Student: The target is a co-chaperone DjlA N-terminal domain-containing protein from Lachnospiraceae.

Target sequence: MDANKEWMKDPALTGIDKAKLSFLEKLFMQSASIDMSNQKEMLPFLLSLSKLSRENNISFDKEEITLIYSILQKYSSKEDIAKMEKISSAFHFQ

Starting minibinder: SLINVEGLSPEELSREIRFAVEFLEDEFELLIEELGKGDPELARLLGRIVKSLFKVLANFGNPADQAYIEEVAEEIDRLVEEVVN

Here is the predicted structure of the unmutated complex.
Amino acid sequence: MDANKEWMKDPALTGIDKAKLSFLEKLFMQSASIDMSNQKEMLPFLLSLSKLSRENNISFDKEEITLIYSILQKYSSKEDIAKMEKISSAFHFQ
Amino acid sequence: SLINVEGLSPEELSREIRFAVEFLEDEFELLIEELGKGDPELARLLGRIVKSLFKVLANFGNPADQAYIEEVAEEIDRLVEEVVN
Repeated sequence: MDANKEWMKDPALTGIDKAKLSFLEKLFMQSASIDMSNQKEMLPFLLSLSKLSRENNISFDKEEITLIYSILQKYSSKEDIAKMEKISSAFHFQ
Repeated sequence: SLINVEGLSPEELSREIRFAVEFLEDEFELLIEELGKGDPELARLLGRIVKSLFKVLANFGNPADQAYIEEVAEEIDRLVEEVVN
């Protein structure tokens, strides 16, 4: 998922605000550079993500979430999907 | 760039933690509703993910923040149960 920008160029995304797309790009790039098992790195990331969303009024509606997910599945190989699930699982630590 | 956590007063840190909890709650509730409908395992996974993120935030919060986060986690559990049933 790192630096994979092909899904962001999908024509179906033309209806999504460019600020929202830029936010998603930053989220994916920053999450790839953060060790998710390290709370010292996770805390500033979570606070910064919240602040960025708040300052830019970033909020996705139901249709946008569904569309983004379907596009991510379309452009992801099984290996890329497993990598995304590993990133999601990193948020599982207890 | 990332927030400098060491530059925050305890009161500022608590405020930012509550903002982050609210943000994560809002985003994950939408994910659970839209992506978890018809996919119970995904709904449960999303609930576990956000609660793990809440645990990170709670580790740095004061006791009032921890109590607040616990209440929000219970709301997430109720939403997951509603979606999977």

Tutor: Every structure and binding effect here is computed rather than measured.

Student: What does the binder replacement E33R do?

Tutor: It is computed to be about neutral, so the starting design remains the current lead. Neither glutamate nor arginine at this helix 1 position holds a contact with the target. Neighboring binder Glu34 loses its salt bridge to target Lys62, apparently at little cost.

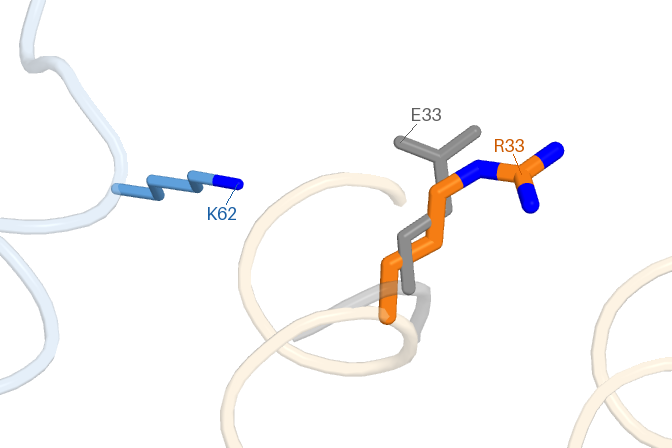
E33R near target Lys62, with the old side chain in gray, the new one in orange and the target in blue. In every panel, a dashed line is a polar contact in that particular model; some don't hold up in repeat predictions, and the text doesn't count them.

Student: What about L13W+L42M+V56H+L57F?

Tutor: That variant is expected to hurt badly. In the current lead, binder Val56 and Leu57 on helix 2 both rest against target Leu46, and Val56 also meets target Gln39. Binder Leu13 and Leu42 only graze the target. The variant has no reliable predicted placement, so its contacts are unknown, and no single replacement can be blamed.

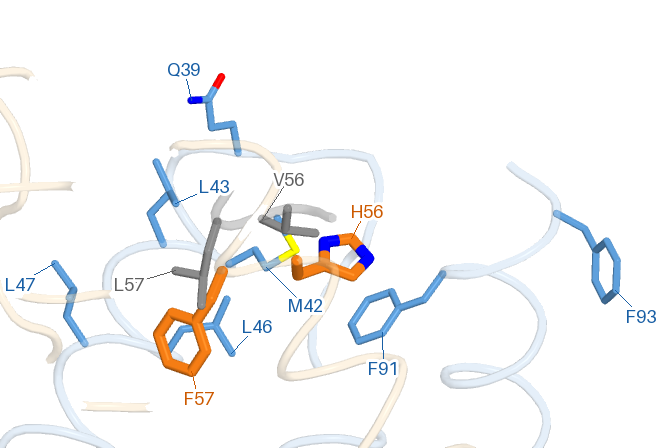
V56H and L57F, with target residues including Gln39, Leu43 and Leu46.

Student: And L57Y by itself?

Tutor: It is computed to be strongly unfavorable. Binder Leu57 lies against target Leu46, and with tyrosine the complex becomes uncertain. A bulky ring with a polar hydroxyl may fit poorly on that nonpolar patch.

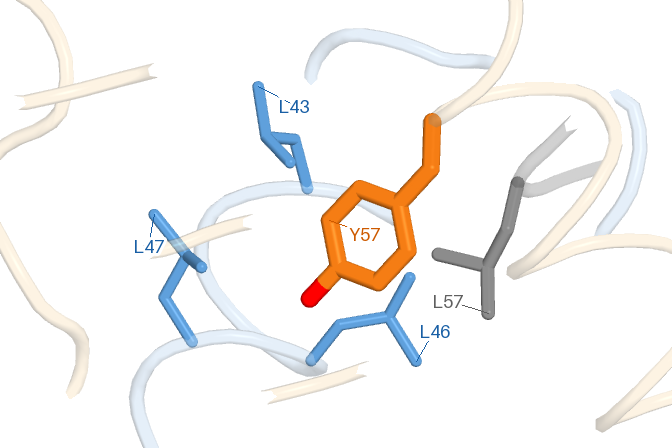
L57Y beside target Leu43, Leu46 and Leu47.

Student: How does L57V compare with the current lead?

Tutor: It is expected to hurt too, though less than tyrosine. Again the binder cannot be placed with confidence. Valine is nonpolar but shorter, and may fall short of target Leu46; it also suits helices less well. Together, these results suggest that leucine's size and shape matter here.

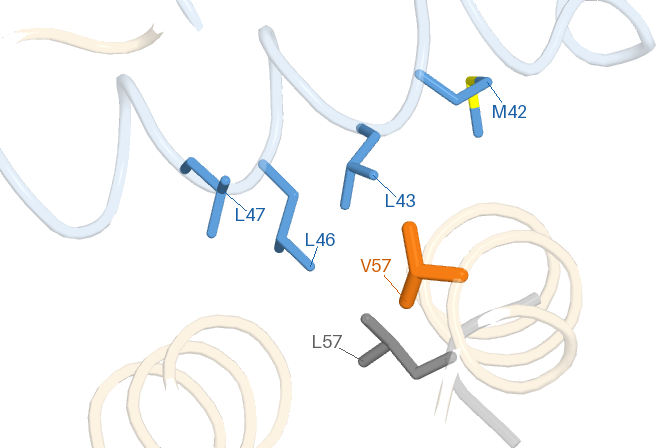
L57V with target Met42, Leu43, Leu46 and Leu47.

Student: What happens with L31K?

Tutor: This replacement is computed to be unfavorable. Binder Leu31, on helix 1, sits against target Ile65, while the lysine variant gives no dependable arrangement. A likely reason is the cost of taking a charged group out of water to cover a hydrophobic side chain.

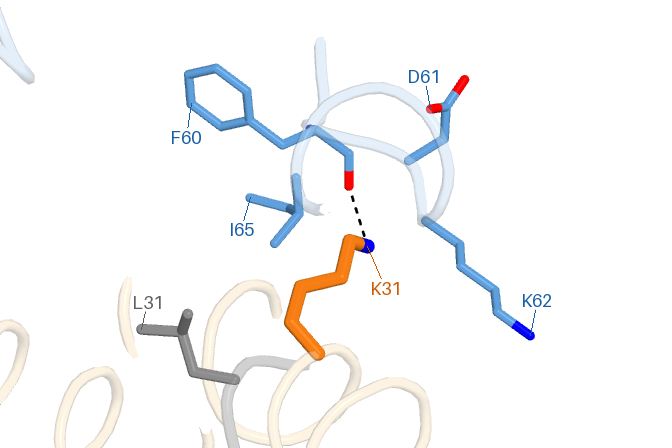
L31K near target Phe60, Asp61, Lys62 and Ile65.

Student: And I49R, on helix 2?

Tutor: Little change is expected, and the current lead stays. Binder Ile49 only brushes target Ser88, and arginine finds no lasting partner. Binder Leu35 also loses contact with target Ile65. The new charge is perhaps tolerated because it can remain in water.

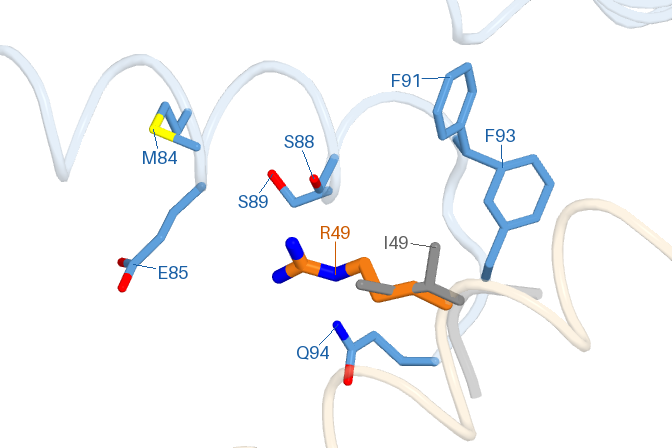
I49R, with target residues including Met84, Glu85 and Ser88.

Student: What comes of L2F+E27L+R48H+S52A?

Tutor: It is expected to help greatly, and all four replacements pass into the current lead. In the binder's opening loop, Leu2 meets target Pro44, whereas Phe2 reaches target Gln30, Ile34, Pro44 and Phe45. The broad ring plausibly covers more nonpolar surface. Binder positions 27 and 48 make only glancing contacts before and after, and Ala52, like serine, sits against target Phe91.

Elsewhere, binder Leu30 picks up target Phe60 and binder Lys55 picks up target Phe93, while binder Glu34 loses its salt bridge. Phe2 is a tempting explanation, but its share cannot be separated from the others.

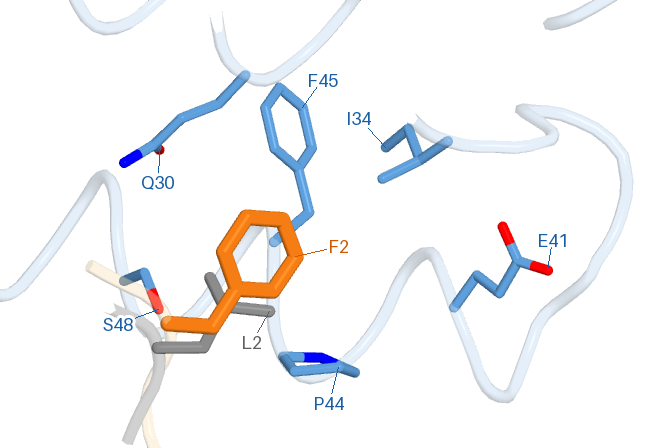
L2F, with target residues including Gln30, Ile34, Pro44 and Phe45.

Student: What does K55V do on that background?

Tutor: It is computed to be favorable, so Val55 joins the current lead. At this helix 2 position, lysine contacts only target Phe93, but valine nestles against Phe91, His92 and Phe93. A compact, uncharged side chain seems to suit those rings. The helix also gains packing, with binder His48 and Ala52 against target Ser88, and binder Ile49 against target Met84.

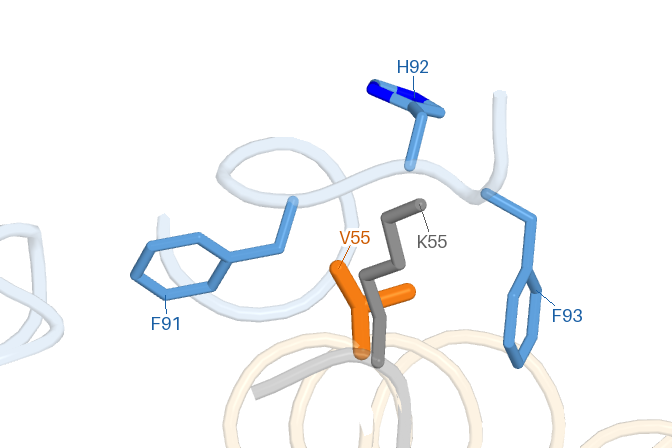
K55V beside target Phe91, His92 and Phe93.

Student: How about I3E+F19D+A52R+F60Y?

Tutor: The combination is expected to hurt severely. Binder Ile3 lies against target Leu47, Ser48 and Lys51, with a backbone hydrogen bond to Ser48; glutamate keeps none of this. Binder Arg52 loses alanine's packing against target Ser88 and Phe91, and binder Tyr60 keeps target Leu43 but drops Gln39 and Lys40. Binder Asp19 trades packing against target Arg54 for a salt bridge, which apparently cannot offset the combined losses.

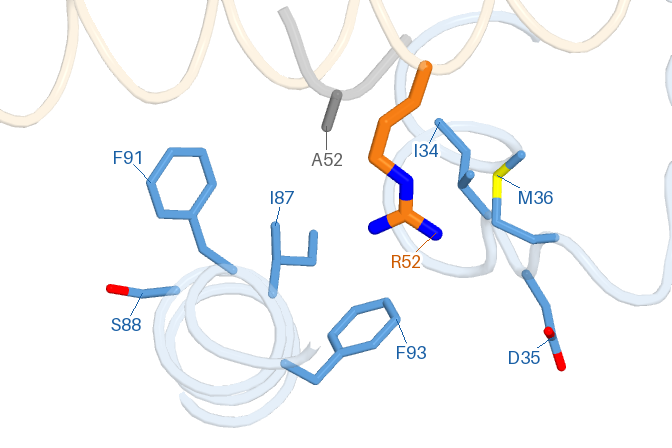
A52R, with target residues including Met36, Ser88, Phe91 and Phe93.

Student: What is predicted for L24Y?

Tutor: It is computed to be highly unfavorable. Binder Leu24, on helix 1, scarcely reaches target Leu46. Tyrosine contacts target Leu27, Leu46 and Ser50 and hydrogen-bonds to the Leu46 backbone. However, the backbone hydrogen bonds from binder Phe19 and Ala20 to target Ser50 disappear, as does binder Phe2's contact with target Gln30. The ring may gain its own contacts by disturbing a more valuable arrangement.

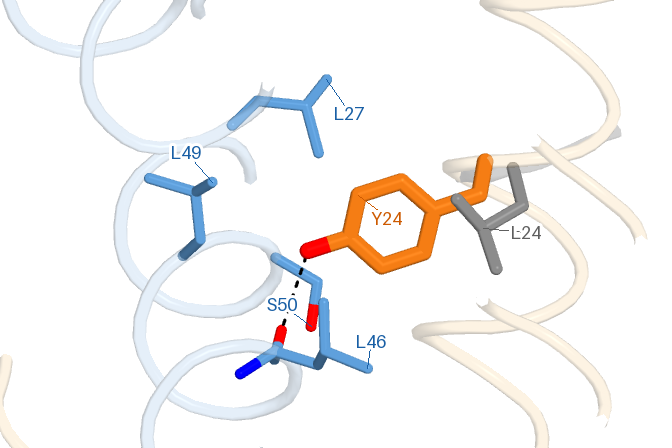
L24Y among target Leu27, Leu46, Leu49 and Ser50.

Student: And F2E+L35F+V55K+E70M?

Tutor: This set is expected to hurt a great deal. Binder Glu2 gives up the ring's contacts and merely skims target Ser48. Binder Lys55 loses valine's hold on the target's aromatic loop, and Met70, on binder helix 3, loses glutamate's contact with target Phe93. Binder Phe35 meets target Ile65 and Tyr69 as leucine does. Undoing K55V probably contributes, though the other shares are unknown.

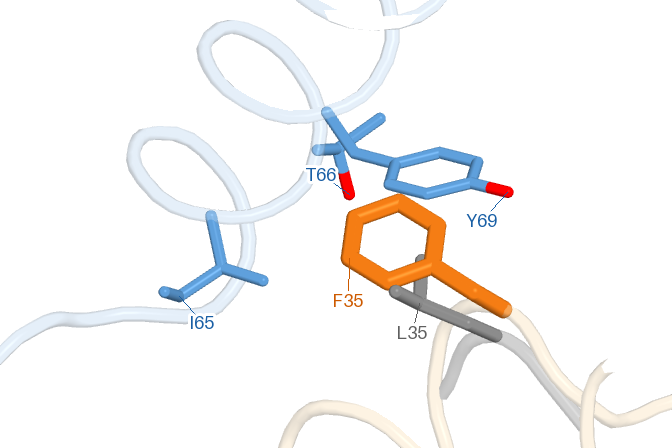
L35F next to target Ile65, Thr66 and Tyr69.

Student: What about F2D+F19Y+L35I+A52E?

Tutor: These are computed to be very unfavorable together. Binder Asp2 forms a salt bridge to target Lys26 in place of packing against Gln30, Ile34 and Phe45. Binder Glu52 loses target Ser88 and hardly reaches Phe91, binder Ile35 keeps target Tyr69 but loses Ile65, and binder Tyr19 retains phenylalanine's contacts. Once more, a new charge pair seems a poor exchange for lost packing.

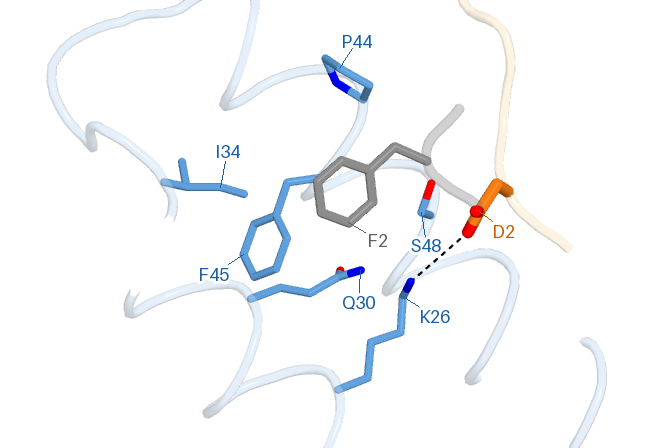
F2D, with target residues including Lys26, Gln30, Ile34 and Phe45.

Student: How does I3L+L24Y+A52L+V55L fare?

Tutor: It is expected to hurt markedly. Binder Leu3 keeps the hydrogen bond to target Ser48 but loses packing there. Binder Leu52 and Leu55 both retain target Phe91, the former swapping Ser88 for Ile34, the latter His92 and Phe93 for Met36. Binder Tyr24 again bonds to the target Leu46 backbone, and the backbone bonds to target Ser50 again vanish. Given its effect alone, L24Y could explain much of this.

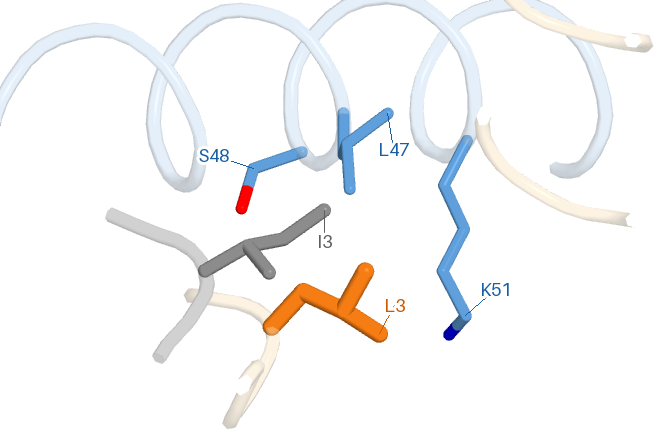
I3L alongside target Leu47, Ser48 and Lys51.

Student: What does F19L do?

Tutor: The computed effect is strongly unfavorable. Like phenylalanine, leucine at this helix 1 position contacts target Arg54 and keeps the backbone bond to target Ser50. Elsewhere, binder Phe2, Leu30 and Ile49 lose target Gln30, Asp61 and Ser88 respectively, while binder Lys51 gains target Phe93. An aromatic face may suit arginine's flat, charged end better, but the contacts do not explain so large an effect.

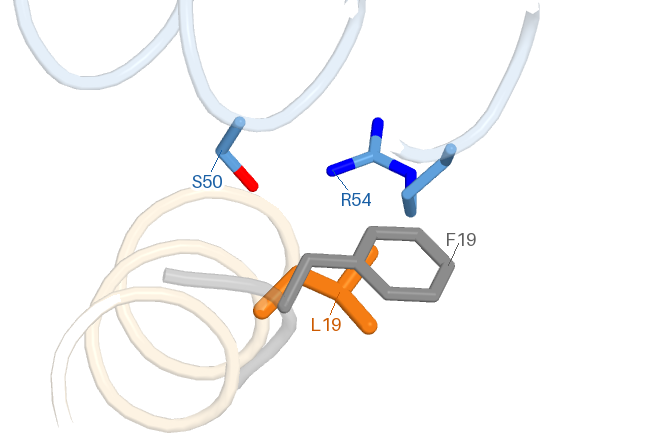
F19L with target Ser50 and Arg54.

Student: And L30Y+K51W+L53A+L57S?

Tutor: That is expected to hurt heavily. In the current lead, binder Leu30 lies against target Phe60, Asp61, Lys62 and Ile65, binder Leu53 and Leu57 cover target Leu46, and binder Lys51 grazes target Phe93. No trustworthy complex emerges for the variant. Shrinking both helix 2 leucines may strip away important packing, though the other replacements could matter too.

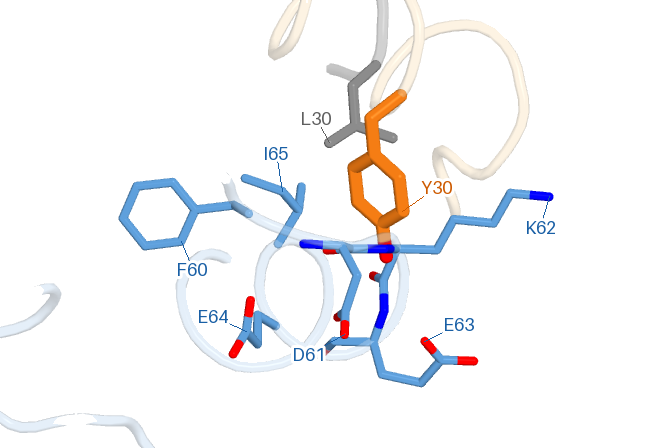
L30Y, with the variant overlaid on the current lead's pose, near target Phe60 through Ile65.

Student: What about L30K?

Tutor: It is computed to be sharply unfavorable. Lysine keeps target Ile65 and forms hydrogen bonds to target Ser59 and the Phe60 backbone, but loses leucine's packing against Phe60, Asp61 and Lys62. Binder Val56 also loses target Leu43. The new bonds may just replace ones made with water, returning little for the packing lost.

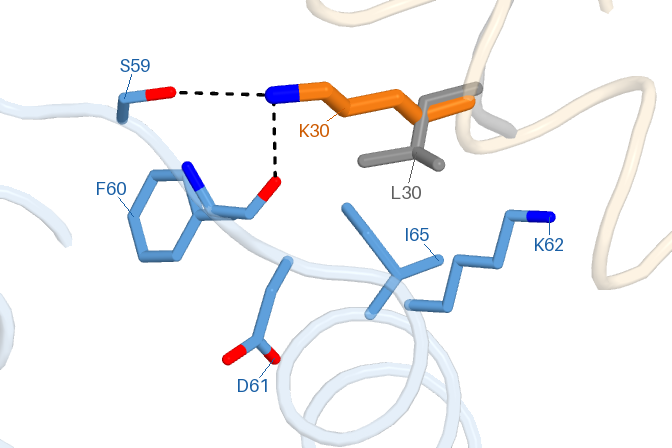
L30K among target Ser59, Phe60, Asp61, Lys62 and Ile65.

Student: Which design is best overall?

Tutor: The one carrying L2F+E27L+R48H+S52A+K55V. It is computed to be far more favorable than the start, with a confidently predicted interface.

Final sequence: SFINVEGLSPEELSREIRFAVEFLEDLFELLIEELGKGDPELARLLGHIVKALFVVLANFGNPADQAYIEEVAEEIDRLVEEVVN

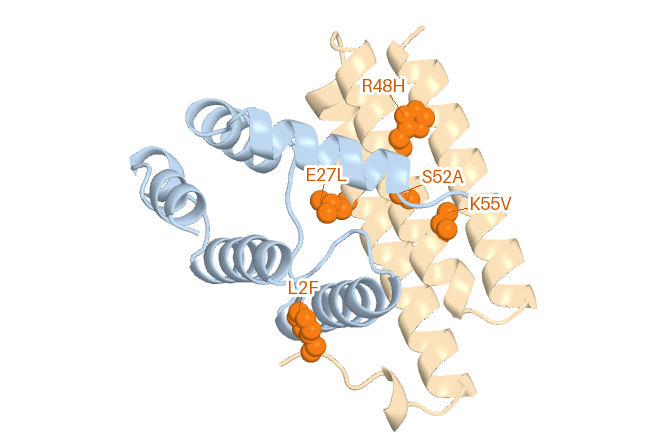
The final complex, with the target in pale blue, the binder in pale orange and side chains that differ from the start as orange spheres.

Student: So what does this target want from a binder?

Tutor: The predictions favor well-fitted nonpolar side chains. Single replacements support binder Leu57 against target Leu46, binder Leu30 and Leu31 around target Ile65, binder Phe19 against target Arg54, and a compact binder Val55 against target Phe91, His92 and Phe93. They also favor leucine over tyrosine at binder position 24, probably to preserve the backbone bonds to target Ser50.

With less certainty, since the evidence comes from combined replacements, they favor aromatic Phe2 and Phe60, aliphatic Ile3, Leu53 and Val56, and a small Ala52 on the binder. Arginine is tolerated at positions 33 and 49 of the starting binder, with no predicted gain. The predictions argue against putting charges at the packing positions, resizing binder Leu57, and adding hydrogen bonds or salt bridges at the expense of an existing fit.